The target is an Imm50 family immunity protein from Streptomyces. The site addressed here comprises two of its β-strands and the adjoining loops, and the binder is a 68-residue minibinder. All structures and effects on binding described below come from a structure prediction model, not from laboratory measurement.

Target sequence: MWVELLSNPAGITSVYGGTVPPLEGVHIHEVTLSREGPLLKVRLDLPEYPAKAPKKWMTQGCDTVQIEISLGGVRDVTVFGFGTDPIADIILTRTDSIKVEVVSSQVRIQATADSAFVSSISAYQGGRQDEF

Starting binder sequence: QALYDYFELDDHHVHISIEDGELRLRATDLDDPKANILDIRLEFDPRLGIATVTIIDKDGDRYVFELQ

Folding the sequences together gives this model.
């Protein structure tokens, strides 16, 4: 489970409990490769909204959880392809280091990192606008 | 903002090319102090049907490439 590889799992597990969704078919908004860190950052919508969402999110009518996953000490980054389809699978594996692969119909991103962490968790009301 | 058939940049362990709407990026070591690139951002906007590559250098200059 990708959460087990995080250096800071408490933020996401406090929102989802033991039912954190997989990173399959996620809607990716942004991928940033930053020299500061160095970091690879992926901002994405999770495929499921939590059953026991924070009260603030419920009061605001949120239906979508967005996170940013940051990969620290990142190196050996490759990107092949590019396109407008935002739907991807994210695969994290650990051996001596963390390997990440982001794969969509149009894009494949690969990198090696020392750590993975969730740097942002937020929610918004997004699905209704997309449906119309 | 411009649609490009070709773009290439090689900057101390970072290589970026865009050719015929296809991005290729390889970055082996990002913290080389001689490198001028700070950020490379890939953005996906399904509402507008565009995807964007933004390169930001250490001087704050931006180079933006869009796909549709």
């Amino acid at each position: 489970m990708w959460v087990e590889l995080l250096s800071n799992p408490a933020g996401i597990t406090s929102v989802y409990g033991g039912t954190v969704p997989p990173l399959e078919g996620v809607h990716i908004h942004e991928v940033t490769l930053s020299r500061e860190g160095p970091l690879l950052k992926v901002r994405l919508d999770l495929p499921e909204y939590p059953a026991k969402a924070p009260k603030k999110w419920m009061t605001q009518g949120c239906d979508t959880v967005q996170i940013e996953i940051s990969l620290g000490g990142v190196r050996d980054v490759t990107v092949f392809g590019f396109g407008t389809d935002p739907i991807a699978d994210i695969i994290l594996t650990r051996t001596d280091s963390i390997k990440v692969e982001v794969v969509s119909s149009q894009v494949r991103i690969q990198a090696t990192a020392d750590s993975a962490f969730v740097s942002s968790i937020s929610a918004y009301q997004g699905g209704r606008q997309d449906e119309f | 903002q411009a649609l490009y058939d070709y773009f290439e940049l090689d900057d101390h362990h970072v290589h970026i090319s865009i050719e015929d709407g296809e991005l290729r990026l390889r970055a082996t070591d990002l913290d080389d102090p001689k490198a001028n690139i700070l950020d490379i951002r890939l953005e996906f906007d399904p509402r507008l049907g565009i995807a964007t590559v933004t390169i930001i250098d250490k001087d704050g200059d931006r180079y933006v490439f869009e796909l549709q």

One side of the site runs from target H27 to S34 and continues into a loop bearing R35 and P38. The other runs from target R75 to F80, followed by the G81 to P86 loop. In the starting design, binder strand 4 pairs with the first stretch through backbone hydrogen bonds from L38, I40, L42 and F44, while strand 3 pairs with the second through L23, L25 and A27. Binder L23, L42, F44, A51, V53 and L67 gather around target F82. This design is the initial lead, and each candidate is made by substituting binder residues in the current lead.

The L23→M, L25→M, P33→I candidate is set against the starting design, and its predicted binding is far inferior. L23 and L25 originally rest against target V79 and form backbone bonds to target G81 and V79, respectively, whereas P33 only grazes target R35. The candidate cannot be placed reliably on the target. Flexible methionines may support the strand less well than leucines, although removing the loop proline could also contribute.

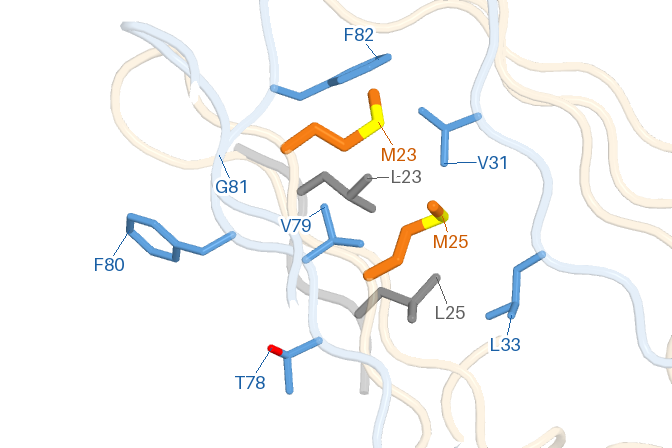
L23→M and L25→M are overlaid on the earlier pose near target V79, G81 and F82, with old side chains gray, new ones orange and target residues blue. Here and below, any dashes link polar atoms that lie close in one sampled model; some don't hold up in repeat predictions, and the text doesn't count them.

Against the current lead, E43→P with A51→M is predicted to give a much poorer binder. In the lead, E43 lies against target E30 and A51 against target F82 and T84; the candidate has no dependable pose. Proline lacks an amide hydrogen and may distort strand 4, while methionine may be too large for the space that alanine occupies.

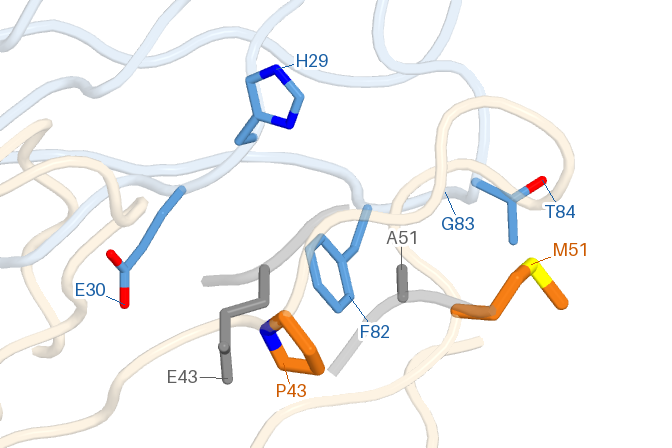
A51→M and E43→P are superimposed on the earlier pose beside target H29, E30, F82 and T84.

Binding is next assessed for I37→R, D39→Y and L67→I, and this candidate is computed to bind far less strongly than the current lead. Beforehand, I37 brushes target R35, D39 hydrogen-bonds to target S34, and L67 touches target F82. No convincing complex emerges afterwards. Adding a positive charge and removing a negative one near target R35 is a plausible cause, but the substitutions cannot be separated.

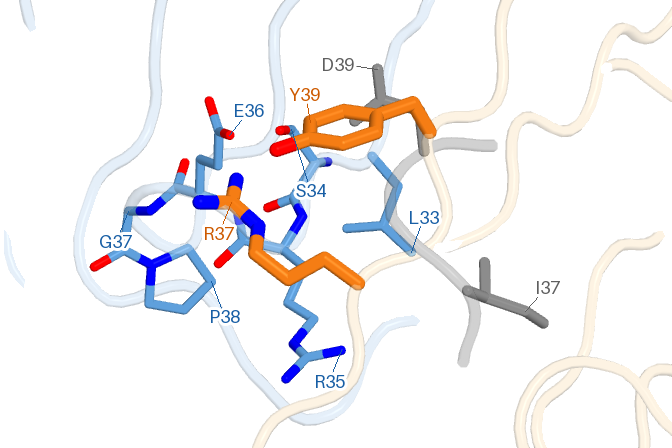
D39→Y and I37→R are placed on the earlier pose near target S34, R35 and E36.

The E22→Q, E43→A candidate is expected to gain affinity, and it becomes the current lead. Alanine removes a carboxylate that sat close to target E30 and makes only glancing contact there. Q22 largely gives up the contact that E22 had with target F80, and binder A35 loses its backbone bond to target R35. Relief of charge repulsion is the likeliest explanation, though neither substitution is tested alone.

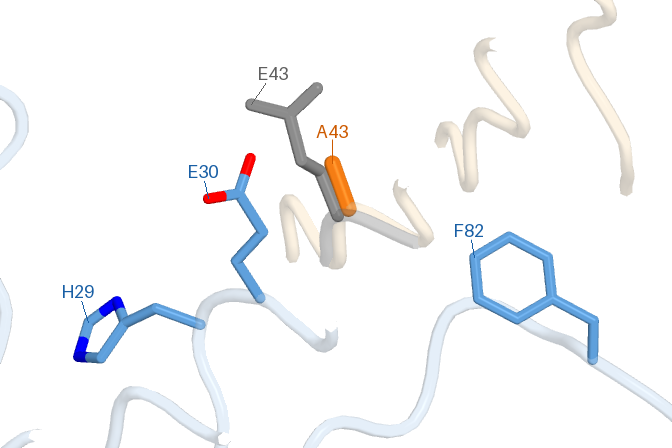
E43→A is shown with target H29, E30 and F82.

When R24→F with I40→G is set against the new lead, modelled binding is far inferior. R24 had leaned on target F80, and I40 had met target L33 through both side-chain packing and backbone bonding. The new contacts are uncertain. Glycine removes a hydrophobic side chain and favors strands poorly, so it may loosen the pairing, whatever the phenylalanine adds.

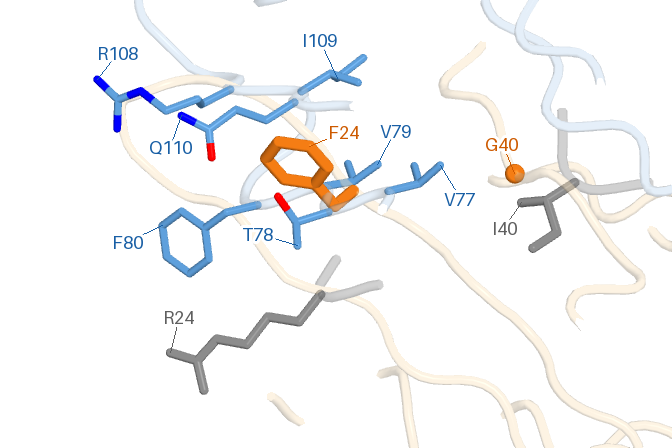
I40→G and R24→F are overlaid on the earlier pose with target V77, T78, V79 and F80.

Relative to the current lead, L42→R and P46→A are predicted to leave a far poorer binder, with no well-defined position on the target. In the lead, L42 pairs with target V31 and sits among target V31, V79 and F82, while P46 rests on target P86. Burying arginine in such nonpolar surroundings would probably be costly, and alanine may also slacken the loop.

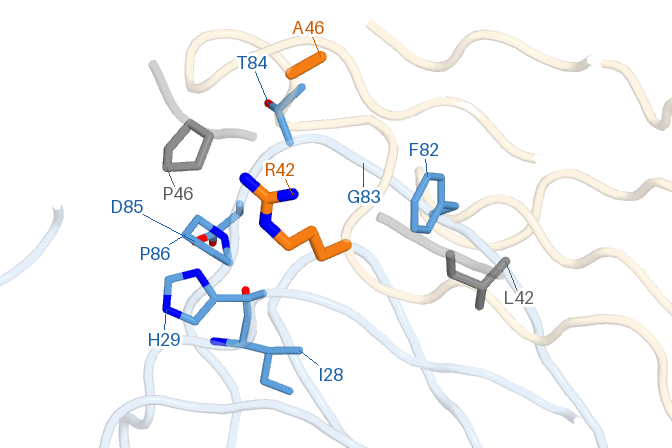
L42→R and P46→A are superimposed on the earlier pose near target I28, F82 and P86.

Assessed for binding, the L42→D, F44→Y candidate is modelled as much weaker than the current lead. Aspartate brings a negative charge to the same hydrophobic patch, and tyrosine adds a hydroxyl to a ring that had contacted target I28, H29, F82 and P86. Without a trustworthy pose the cause is an inference, but the charge seems the more disruptive change.

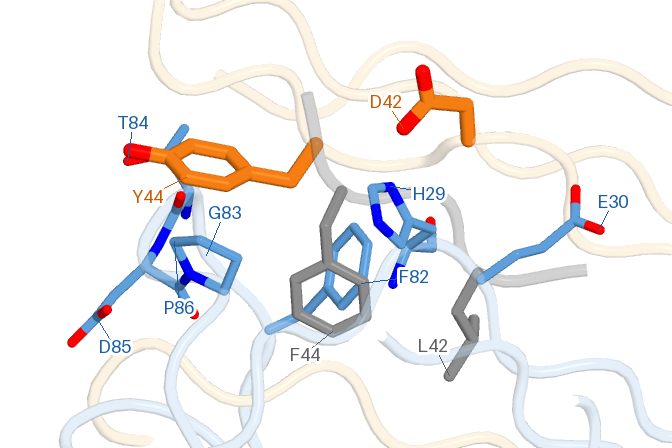
F44→Y and L42→D are placed on the earlier pose beside target H29, E30, F82 and P86.

The L30→A, I40→K candidate is expected to lose a great deal of affinity. L30 of the lead reaches target L33, R35, P38 and V74, and I40 also lies against target L33. The prediction settles on no clear arrangement. Shortening one side chain and charging the other may strip target L33 of its hydrophobic partners.

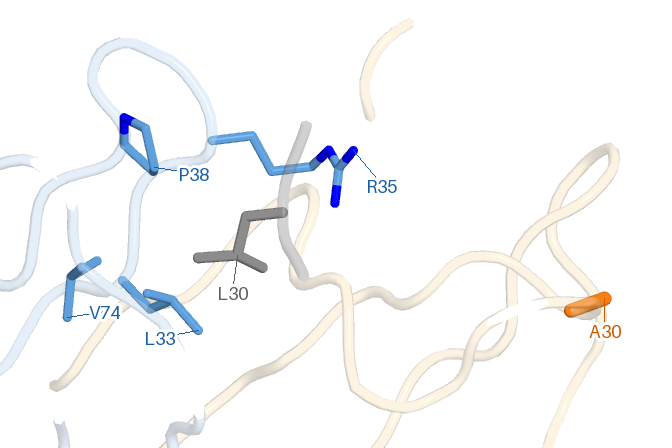
L30→A is overlaid on the earlier pose among target L33, R35, P38 and V74.

Compared with the current lead, L23→M with L25→F has far inferior predicted binding. Both leucines had contacted target V79, and L25 also target V77; where their replacements would lie is unclear. This echoes the first candidate and suggests that strand 3 is sensitive to side-chain shape, although the shared L23→M could account for both results.

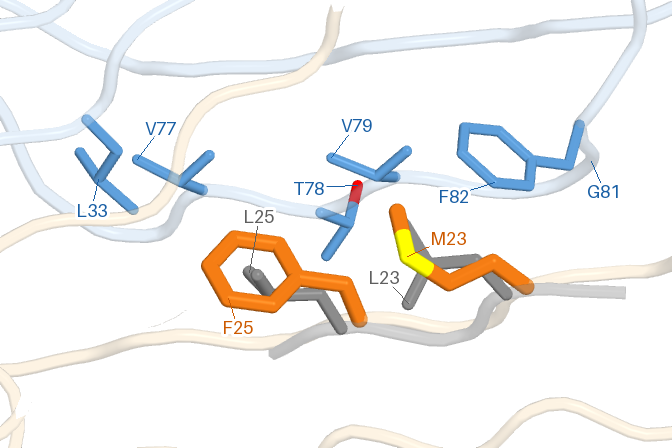
L25→F and L23→M are shown with target L33, V77, V79 and F82.

Against the current lead, T28→L and I40→K are predicted to make a much poorer binder. T28 had only skimmed target R75 and D76, whereas I40 had been seated against target L33. No reliable complex is obtained. Lysine at position 40 is again a suspect, as each replacement so far has removed the branched hydrophobic group, though always alongside another change.

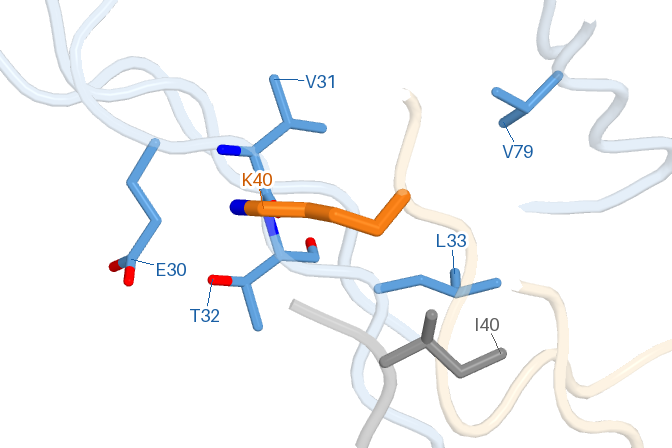
I40→K is superimposed on the earlier pose near target V31, L33 and V79.

The single substitution L38→S is assessed next, and the candidate is computed to bind more strongly than the current lead. Serine keeps the backbone bond that leucine made to target R35, and binder P46, farther away, regains contact with target H27. A small polar residue may suit the charged neighborhood of target R35 and E36, but the contacts do not clearly explain the gain. S38 is carried forward with Q22 and A43.

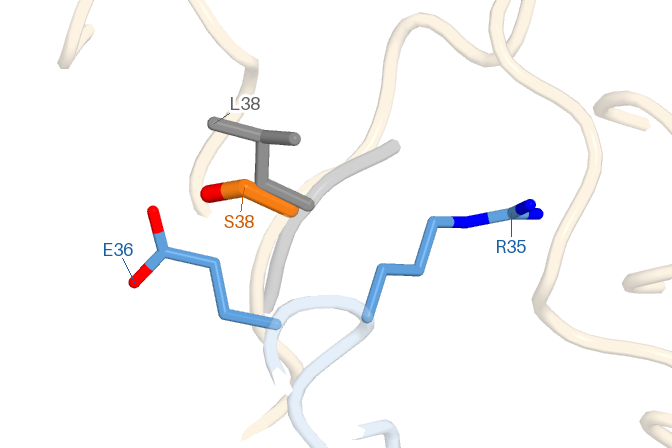
L38→S is shown beside target R35 and E36.

The L30→G, L42→K, L67→Y candidate is expected to lose affinity heavily. In the lead, L30 covers target L33, R35, P38 and V74, while L42 and L67 both meet target F82. The candidate's placement is unresolved. Lost loop packing and a bulkier residue 67 may matter, but the result also fits the earlier losses with charged residues at position 42.

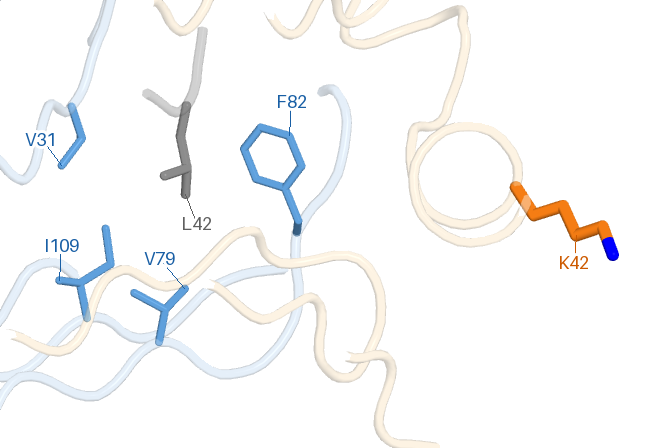
L42→K is placed on the earlier pose among target V31, V79, F82 and I109.

Set against the current lead, the Q22→W, D39→Q, R41→T candidate shows inferior modelled binding. W22 makes fuller contact with target G81 than glutamine did. Q39 trades the hydrogen bond to target S34 for contact with target T32, and T41 touches target E30 where arginine touched T32. Binder D31 gains target P38, but P46 leaves target H27. Removing a positive charge near target E30 may contribute to the decline.

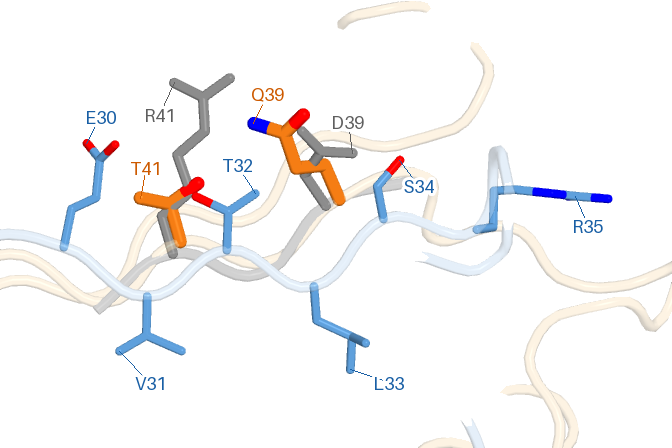
D39→Q and R41→T are shown along target E30, T32 and S34.

Relative to the current lead, V14→I, L42→F and F44→D are predicted to yield a poorer binder. Position 14 loses a marginal contact with target R35. F42 keeps its backbone pairing and reaches target V31 and V79 as well as F82. D44, however, loses the backbone bond to target H29 and the ring's packing against target I28, F82 and P86, and nearby P46 lets go of target H27 and P86. Loosening at this end probably outweighs new contacts from binder D31 and D32 to target P38 and R35.

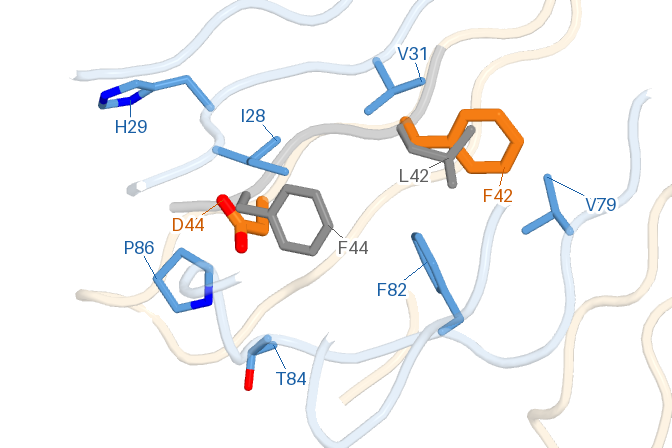
F44→D and L42→F are shown with target I28, H29, V31, V79, F82 and P86.

For D11→W with A43→I, computed binding is much weaker than that of the current lead. D11 had formed a salt bridge and a backbone hydrogen bond with target R35, whereas tryptophan makes no lasting contact. I43 presses on target E30, which alanine scarcely reached, and binder D31 picks up target P38. The lost charge pair is a likely cause, possibly compounded by crowding at position 43.

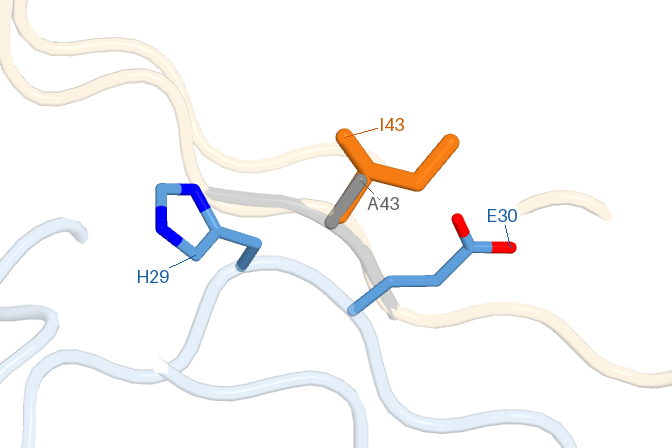
A43→I is shown next to target H29 and E30.

The L30→I, D39→E, L67→K candidate is expected to gain affinity, and all three substitutions enter the current lead. I30 stays on target L33 and R35 but exchanges P38 and V74 for S34. E39 gives up the bond to target S34 and lies against target T32. K67 retains contact with target F82 and adds a hydrogen bond to its backbone, as lysine's long hydrocarbon stem and terminal amine allow. Elsewhere, binder D31 and D32 engage target P38 and R35, R41 shifts from target T32 to E30, and L42 and F44 lose contact with target F82. The new polar interactions may underlie the gain, but no single substitution can be credited.

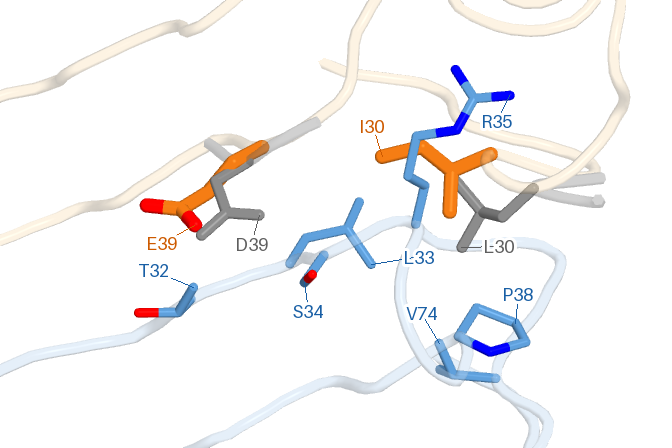
L30→I and D39→E are shown with target T32, L33, S34, R35, P38 and V74.

The Q68→N candidate is set against this lead, and its predicted binding is inferior. Either amide at the binder's C terminus makes only fleeting contact with target T84. Binder I40 and A51 even gain contact with target L33 and G83, respectively, so the contacts leave the loss unexplained.

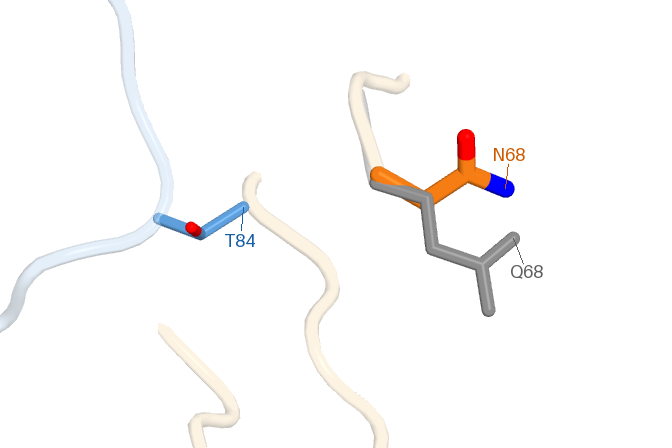
Q68→N is shown near target T84.

Against the current lead, V53→F is predicted to leave binding about unchanged, and it is not retained. Both side chains rest on target F82. Binder L25 and I40 gain contact with target V77 and L33, while R41 turns to target T32 and loses its salt bridge with target E30. These changes may roughly cancel.

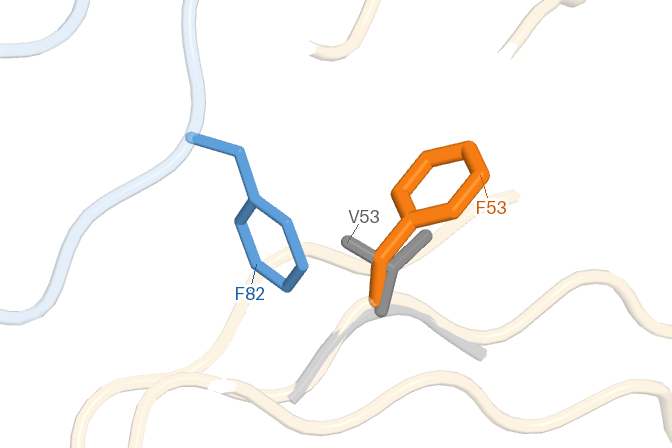
V53→F is shown with target F82.

When E39→L is assessed, the candidate is computed to bind about as strongly as the current lead, which stays in place. Leucine lies against target T32 as glutamate did, and binder R41 gains a hydrogen bond to that threonine. The negative charge at position 39 therefore appears dispensable in this setting.

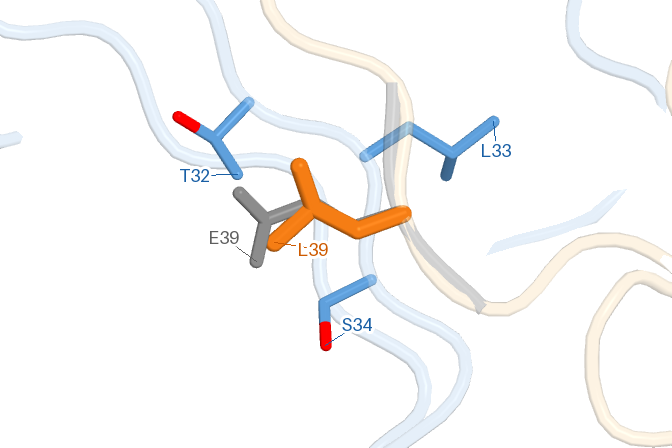
E39→L is shown beside target T32, L33 and S34.

The best design overall carries E22→Q, L30→I, L38→S, D39→E, E43→A and L67→K. It is predicted to bind far better than the starting design, and its interface is modelled with confidence.

Final binder sequence: QALYDYFELDDHHVHISIEDGQLRLRATDIDDPKANISEIRLAFDPRLGIATVTIIDKDGDRYVFEKQ

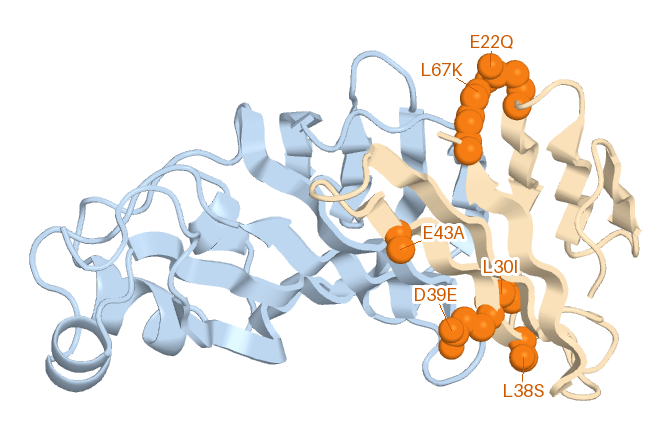
The whole final complex is shown with the target pale blue, the binder pale orange and side chains that differ from the start as orange spheres.

For this target, the predictions favor a binder that pairs its backbone with both sides of the site: positions 23, 25, 27 and 28 along target D76 to G81, and positions 38, 40, 42 and 44 along target H29 to R35. They favor keeping leucines at 23 and 25 against target V79, hydrophobic residues at 40 and 42, and phenylalanine at 44 against target I28 and P86. Around target F82, the preferred design has alanine at 51, a hydrophobic residue at 53, where valine and phenylalanine serve about equally, and lysine at 67 to reach the backbone.

Near target R35, the predictions favor a branched aliphatic residue at 30, serine over leucine at 38, and retention of aspartate at 11. Near target E30, they favor arginine at 41 and a small neutral residue at 43, while position 39 accepts glutamate or leucine. They weigh against charge at 40, 42 or 44, glycine or proline within strand 4, an acid facing target E30, and shortening Q68 to asparagine. Most of these preferences are inferred from combined substitutions; only those at 38, 39, 53 and 68 rest on single changes.